The target is a bacterial N-acetyltransferase domain-containing protein.

Target sequence, possibly a single domain of the protein: MALRFEEKAPSPQEFCDLRVKAGLSAKSLEAATIALPNSLYGVSVREGSALIAMGRVVGDGACNFEVVDIAVDPAYQGQGLGRAVMAYIDDYLGSVALPGSYVSMIADQPAFYEKLGYRLVAPASQGMTKAFTPRS

Starting nanobody, numbered sequentially rather than by an antibody scheme: QVQLQESGGGLVQAGGSLRLSCAASGTDISKYAMGWYRQAPGKQREWVAGIFLSGWTLYADFVKGRFTISRDNAKNTVFLQMNSLKPEDTAVYYCNRLAEDPNGNFLPWGKGTQVTVSS

A model of the two together, with the target as the first chain:
């Protein structure tokens, strides 16, 4: 009913819960507790006290920025919340970027971000991943 | 000193229109995503509309195409055009930044402008 916007990363527990609800890979509570205070920028969207959308920017604050953890509660999709989260992120990046700043993301839905002015950089540059499983 | 001054409210019959204005001083609102909020007696203040730096806009579901938020950065002013007003829209209307800052704060709230919609 009443949406609230906060330019702040969510708490570790609600961050973890929303990632799973939105179909993203899980993050441990321990990892989230370390990660969230290290955000360059965070945005949370709430209905009442409930976290229903979020987004973050990480990086060194000058040369490299990465947009991460864009998630919208499935029950609230189709209402422009992903666009709103990205509008805050773009406003932030526009306020801090310097000549040569590089902003990137690994997009699970590239078409959504392309409508916002982000471009696929393949094949000139490509995303790479490697799993680093904790030793038990 | 940051001040937000809302105006343009009044008494109007259902189906009517009003245009609200919010003049800011002591801060440059062009650096904020800005929003309109409303508070009916006995209820919590609720978000109505938002406008981003890009000019993109977002509205609460209850607006259903009836309201339009806009801004004139040269005049440091935000507007809310309200059409097809309903008795349920009766409230005090406020402007502010669209999001709380990292400390949970808005800009200092103005006095608001009363909108009263009679049936």
């Amino acid at each position: 009913m009443a949406l609230r916007f906060e330019e702040k990363a969510p708490s570790p527990q609600e961050f973890c819960d929303l990632r799973v609800k939105a179909g993203l890979s899980a993050k441990s509570l321990e990892a989230a507790t370390i990660a969230l205070p290290n955000s360059l920028y965070g945005v949370s969207v709430r209905e009442g006290s409930a976290l229903i959308a979020m987004g973050r920017v990480v990086g060194d604050g000058a040369c490299n920025f990465e947009v991460v953890d864009i998630a919208v509660d499935p029950a609230y999709q189709g209402q422009g919340l992903g666009r709103a989260v990205m509008a805050y992120i773009d406003d932030y990046l526009g306020s801090v970027a310097l000549p040569g700043s590089y902003v990137s993301m690994i997009a699970d839905q590239p078409a959504f971000y392309e409508k916002l002015g982000y471009r696929l950089v393949a094949p000139a540059s490509q995303g790479m991943t490697k799993a680093f499983t904790p030793r038990s | 000193q940051v001040q937000l001054q809302e105006s343009g409210g009044g008494l109007v019959q259902a189906g009517g229109s009003l245009r609200l204005s919010c003049a800011a001083s002591g801060t440059d609102i062009s650096k904020y995503a800005m929003g309109w909020y409303r508070q009916a007696p006995g209820k919590q203040r609720e978000w109505v509309a938002g406008i981003f730096l890009s000019g993109w806009t977002l509205y609460a579901d209850f607006v259903k195409g009836r309201f339009t938020i806009s801004r004139d950065n040269a005049k440091n002013t935000v507007f809310l055009q309200m059409n097809s007003l309903k008795p349920e829209d009766t409230a005090v209307y406020y402007c502010n930044r669209l999001a709380e800052d990292p400390n949970g704060n808005f800009l200092p709230w103005g006095k608001g402008t009363q909108v009263t919609v009679s049936s």

All structures here are predictions, and the effect of each substitution is inferred from the computed interface rather than measured.

What does Ala99Phe do to the starting design, our first baseline? Ala99, in the binder's CDR3, rests against the target's Phe5, Glu6, Glu7 and Tyr88. Predicted affinity decreases sharply, and the mutant has no reliable docked position. The methyl group already lies between a target strand and helix, so there is probably no room for a ring.

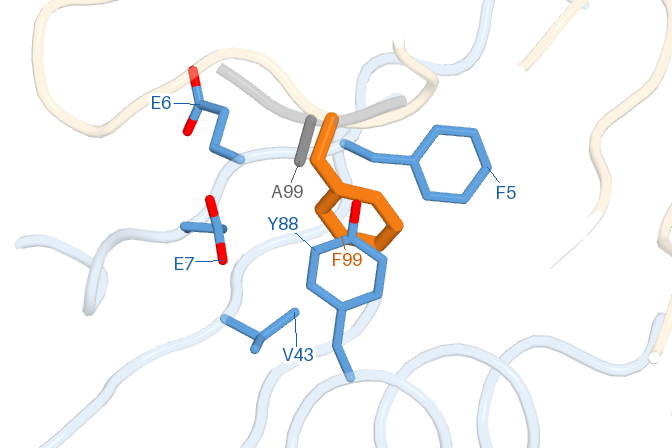
Ala99Phe beside Phe5, Glu6, Glu7 and Tyr88, with the old side chain gray, the new one orange and target residues blue. Each close-up shows one of several predicted models, with close polar atoms joined by dashes; some don't hold up in repeat predictions, and the text doesn't count them.

How does Phe52Tyr + Pro102Trp fare? Phe52, in CDR2, covers Ala84, Ala87 and Tyr88 on the target helix, while Pro102, in CDR3, grazes the target's Glu7 and Lys8. The result is a large predicted loss, with the binder's placement left uncertain. A hydroxyl on a nonpolar patch or a bulky replacement for a loop-stiffening proline could be responsible, but this mutant cannot separate them.

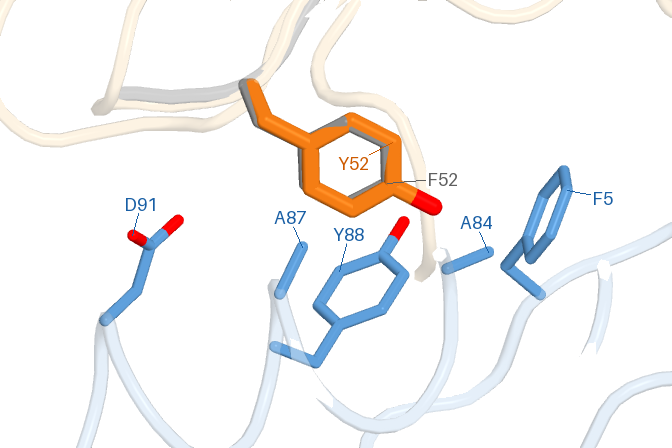
Phe52Tyr overlaid on the baseline pose, near target Phe5, Ala84, Ala87, Tyr88 and Asp91.

What follows from Arg97Tyr + Ala99Gly? In CDR3, Arg97 forms a salt bridge with the target's Glu7, and Ala99 meets target residues Phe5 to Glu7 and Tyr88. The modelled interface improves, making this the new baseline. Tyr97 finds no lasting contact, Gly99 only brushes Phe5 and Tyr88, and the binder's Glu100 loses its salt bridge to target Arg4. However, the binder's Leu98 gains a backbone hydrogen bond to Tyr88, and its Pro102 settles against Glu7. The loop may be seated better, though neither substitution can yet take the credit.

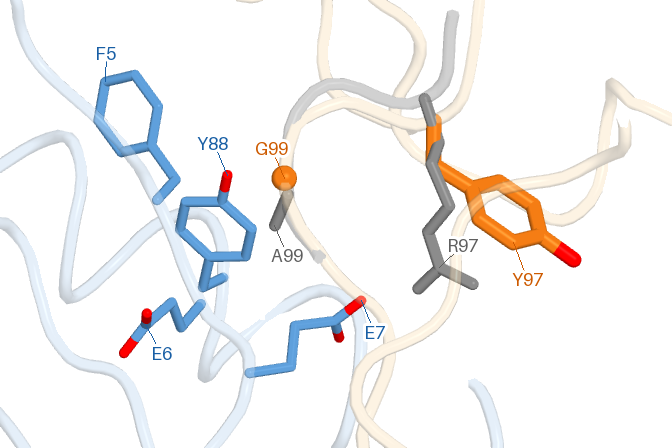
Arg97Tyr + Ala99Gly with target Phe5, Glu6, Glu7 and Tyr88.

What is the effect of Trp56Phe? This CDR2 tryptophan lies across Arg83, Ala84 and Ala87 of the target helix. Predicted affinity increases, and Phe56 joins the baseline. It keeps Arg83 and Ala84 but gives up Ala87, while the binder's Leu58 now reaches target Gly80. The smaller ring may let CDR2 sit more snugly.

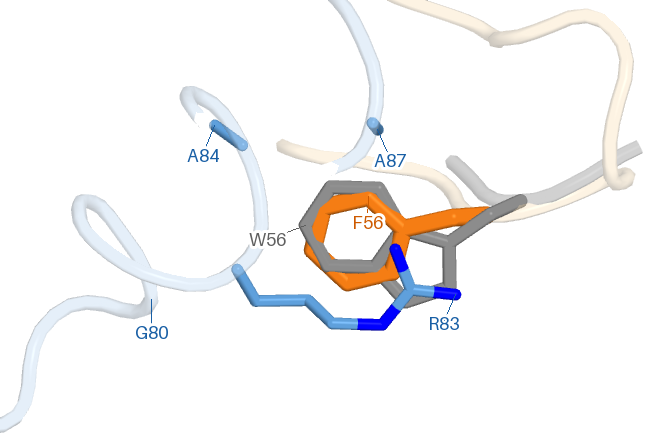
Trp56Phe with target Gly80, Arg83, Ala84 and Ala87.

How does the interface respond to Leu53Arg? In the baseline, this CDR2 leucine touches the target's Asp91 and hydrogen-bonds to it through the backbone. Predicted affinity is essentially unchanged, so Leu53 stays. Arginine still leans on Asp91, but the hydrogen bond is gone and no salt bridge appears. An opposite charge nearby does not guarantee an ion pair.

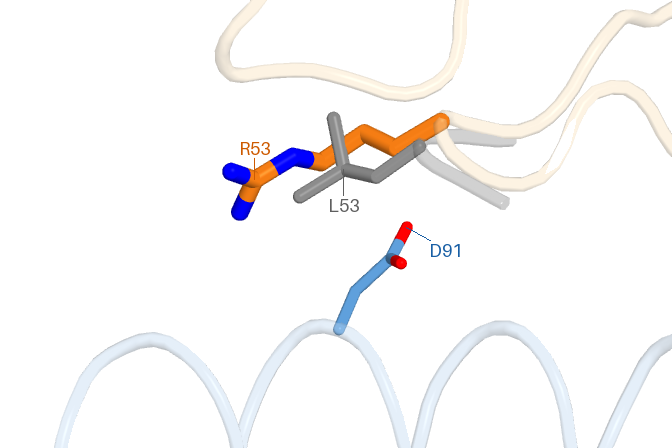
Leu53Arg next to target Asp91.

What happens with Gly99Ala? The CDR3 glycine makes only light contact with the target's Phe5 and Tyr88. The modelled interface deteriorates greatly. Alanine presses on both rings and forms a backbone hydrogen bond to Tyr88, and binder Glu100 regains its salt bridge to target Arg4. Yet the binder loses the backbone hydrogen bonds from Leu53 to Asp91 and from Leu98 to Tyr88, along with Pro102's contact with Glu7. Even a methyl group seems to displace the loops, which points to glycine as the source of the earlier double mutant's gain.

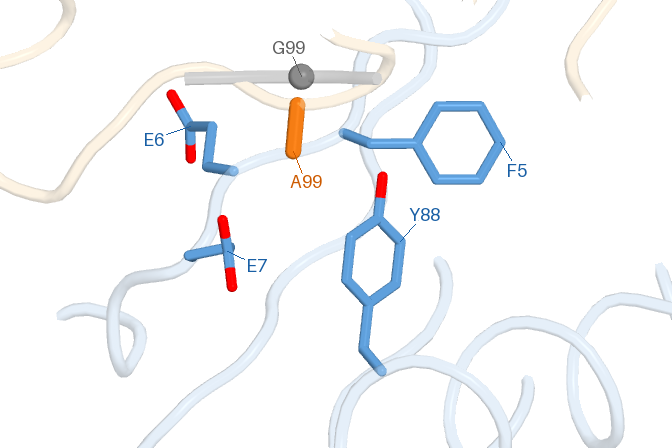
Gly99Ala with target Phe5, Glu6, Glu7 and Tyr88.

What does Phe52Trp bring? The binder's Phe52 now touches the target's Ala84, Ala87, Tyr88 and Asp91. A large predicted loss follows, and no dependable binding mode emerges. The indole is probably too big for a site that a phenyl ring already fills.

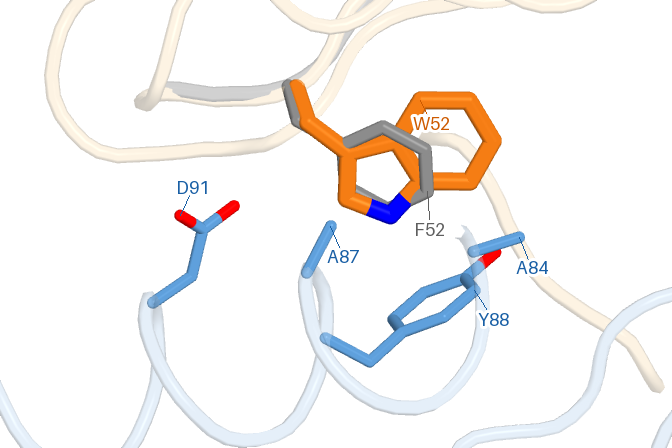
Phe52Trp overlaid on the baseline pose, near target Ala84, Ala87, Tyr88 and Asp91.

How does Phe52Ile + Gly99Gln compare with the baseline? Phe52 sits on the target helix from Ala84 to Asp91, and Gly99 skims the target's Phe5 and Tyr88. Predicted affinity decreases steeply, and the complex cannot be modelled with confidence. Glutamine may crowd position 99, and branched isoleucine may be a poor stand-in for a flat ring, but their separate effects are unknown.

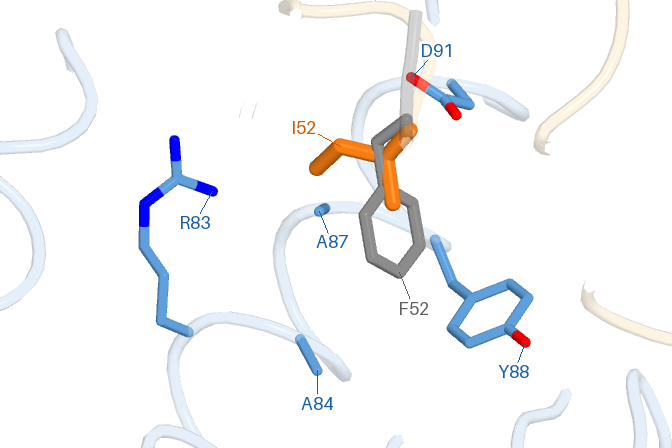
Phe52Ile overlaid on the baseline pose, near target Arg83, Ala84, Ala87, Tyr88 and Asp91.

What does Phe52Tyr do alone? It adds just a hydroxyl to the ring contacting the target's Ala84, Ala87, Tyr88 and Asp91. The predicted loss is large, and the binder has no well-defined position. The site appears to tolerate neither added bulk nor a polar tip, and this substitution could by itself account for the result of Phe52Tyr + Pro102Trp.

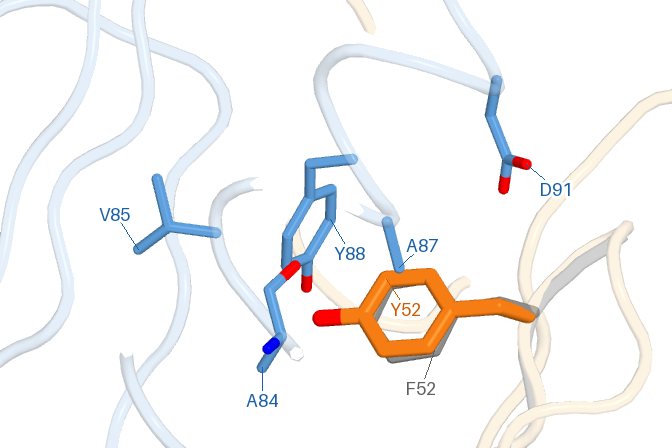
Phe52Tyr overlaid on the baseline pose, near target Ala84, Val85, Ala87, Tyr88 and Asp91.

What comes of Asp101Gly? This CDR3 aspartate has only a glancing contact with the target's Glu7. The modelled interface deteriorates severely. Glycine grazes Glu7 in the same way, so the contacts do not explain the result. Aspartate may help to shape the loop.

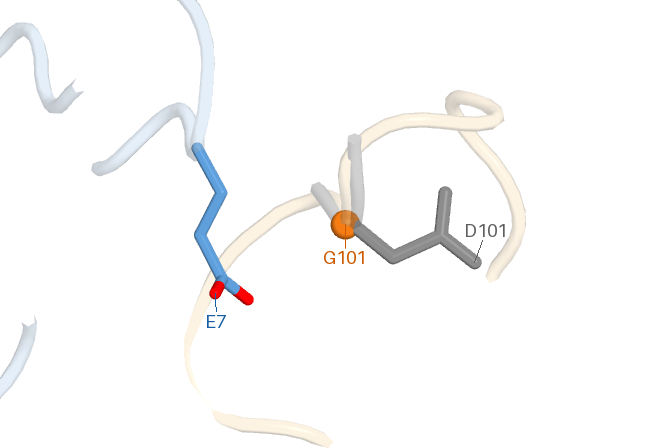
Asp101Gly next to target Glu7.

How does Leu58Asp affect the design? Leu58, in CDR2, nestles against the target's Phe5 and Gly80. Predicted affinity decreases greatly, with no trustworthy docking. A carboxylate here would probably have to shed water against a nonpolar surface that offers no partner for its charge.

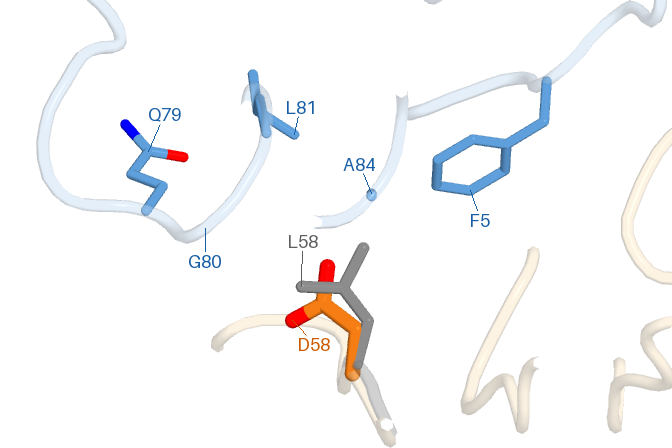
Leu58Asp overlaid on the baseline pose, near target Phe5, Gln79, Gly80, Leu81 and Ala84.

What is the outcome of Glu100Trp? Glu100, in CDR3, pairs its backbone with those of the target's Phe5 and Glu7, while its charge lies near the like-charged Glu6. There is a large predicted loss, and the binder's position becomes uncertain. Tryptophan removes the possible repulsion, but its bulk may keep the backbones from pairing.

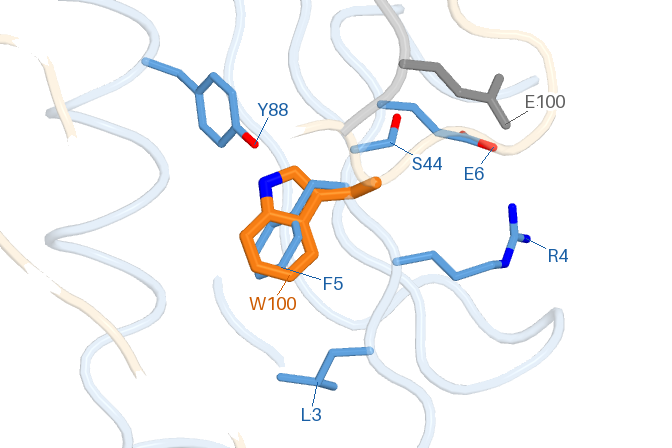
Glu100Trp overlaid on the baseline pose, near target Leu3, Arg4, Phe5, Glu6 and Tyr88.

What about Asp101Glu? It keeps the charge and adds one methylene to a binder residue that hardly meets the target's Glu7. Predicted affinity decreases sharply, and no reliable complex forms in the model. So faint a contact offers little explanation. Since glycine and glutamate both fare poorly, the loop may depend on aspartate's particular geometry.

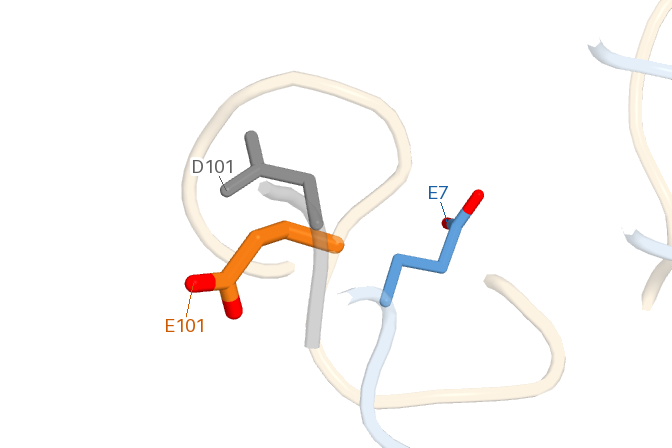
Asp101Glu next to target Glu7.

How does Gly99Val fare? The binder's glycine lies lightly against the target's Phe5 and Tyr88. The modelled interface deteriorates drastically, leaving no convincing arrangement of the two proteins. Valine branches right beside the backbone, and it probably crowds a spot where even alanine is costly.

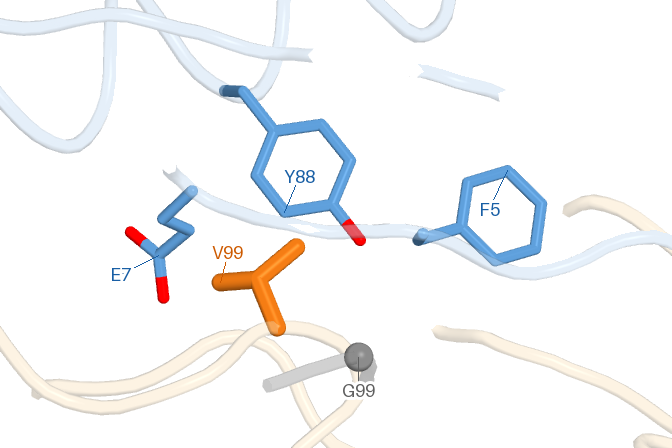
Gly99Val overlaid on the baseline pose, near target Phe5, Glu7 and Tyr88.

What does Ser54Trp + Phe56Tyr do? In CDR2, Ser54 just reaches the target's Asp91, and Phe56 rests on its Arg83 and Ala84. The pair brings a large predicted loss, and the mutant cannot be placed with confidence. Both substitutions add bulk along the helix, and either or both could be responsible.

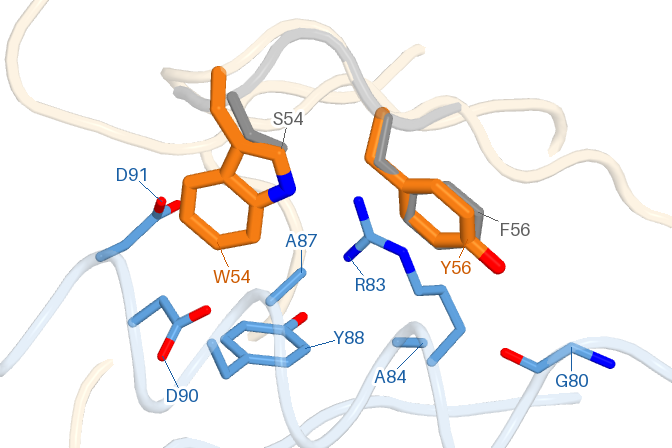
Ser54Trp + Phe56Tyr overlaid on the baseline pose, near target Arg83, Ala84, Ala87 and Asp91.

What is the effect of Leu53Gly? The binder's leucine both lies against the target's Asp91 and forms a backbone hydrogen bond to it. Predicted affinity decreases. Glycine keeps the hydrogen bond but loses the packing. Arginine keeps the packing without the bond and holds level, so a side chain long enough to lean on Asp91 seems to matter more.

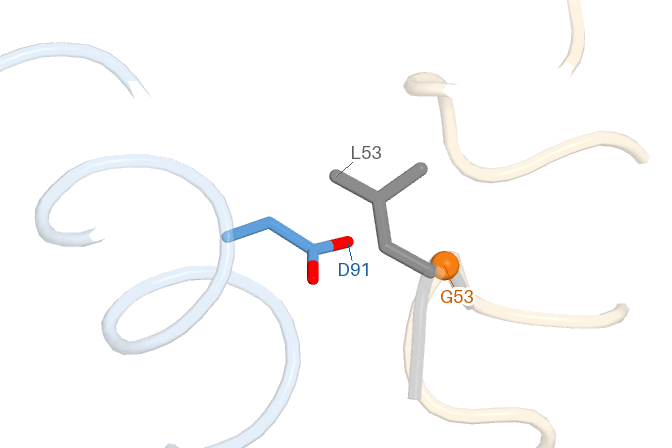
Leu53Gly next to target Asp91.

How does Tyr97Arg change things? The CDR3 tyrosine has no persistent contact with the target. It gives a predicted gain, and the mutant becomes the baseline. Arg97 forms a salt bridge with the target's Glu7, and binder Glu100 recovers its bridge to target Arg4, although Pro102 no longer rests on Glu7. The two ion pairs probably explain the gain. Tyrosine thus seems to have been a liability carried along with a helpful glycine.

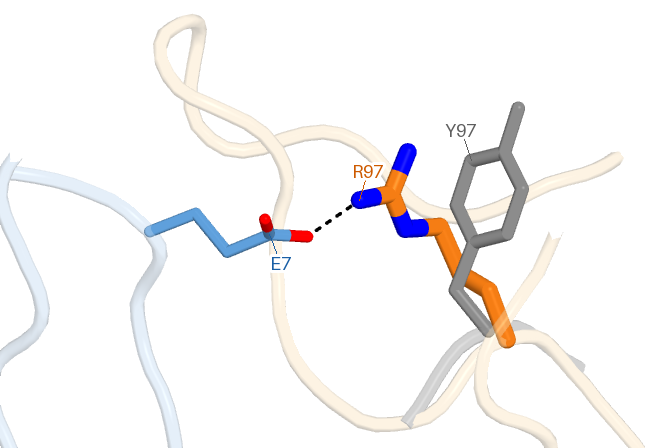
Tyr97Arg next to target Glu7.

What happens with Leu58Lys? The binder's Leu58 still contacts the target's Phe5 and Gly80. Predicted affinity decreases greatly, and the docking is unreliable, so leucine stays. Charges of both signs fare badly here, which suggests that the patch needs a nonpolar side chain.

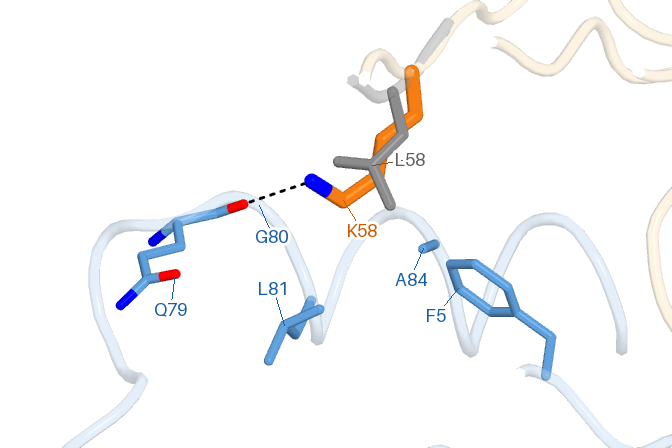
Leu58Lys overlaid on the baseline pose, near target Phe5, Gln79, Gly80, Leu81 and Ala84.

The best design overall is the starting nanobody with Trp56Phe + Ala99Gly. Its interface is modelled with confidence, and its predicted affinity is far higher than at the start.

Final sequence: QVQLQESGGGLVQAGGSLRLSCAASGTDISKYAMGWYRQAPGKQREWVAGIFLSGFTLYADFVKGRFTISRDNAKNTVFLQMNSLKPEDTAVYYCNRLGEDPNGNFLPWGKGTQVTVSS

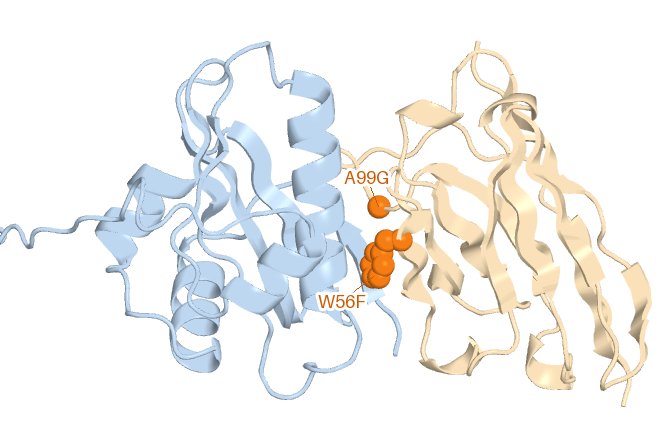
The final complex, with the target pale blue, the binder pale orange and the positions of Trp56Phe and Ala99Gly shown as orange spheres.

Against the target helix, the predictions favor nonpolar binder side chains of closely matched size: phenylalanine at 52 over Ala84, Ala87 and Tyr88, phenylalanine rather than tryptophan at 56 over Arg83 and Ala84, and leucine or arginine at 53 against Asp91. The target's Phe5 is met by binder Leu58, Leu98 and framework Trp47, though the latter two are never varied.

Along the target strand and the loop after it, the predictions favor glycine at binder position 99, which appears to let the Leu98 backbone bond to target Tyr88. They also favor Arg97 for its salt bridge to Glu7, and Glu100 for its backbone pairing with Phe5 and Glu7 and its bridge to Arg4. Asp101 is preferred too, for reasons the contacts do not reveal. They disfavor a side chain at 99, a larger or hydroxylated ring at 52, a charge at 58, glycine at 53 and tryptophan at 100.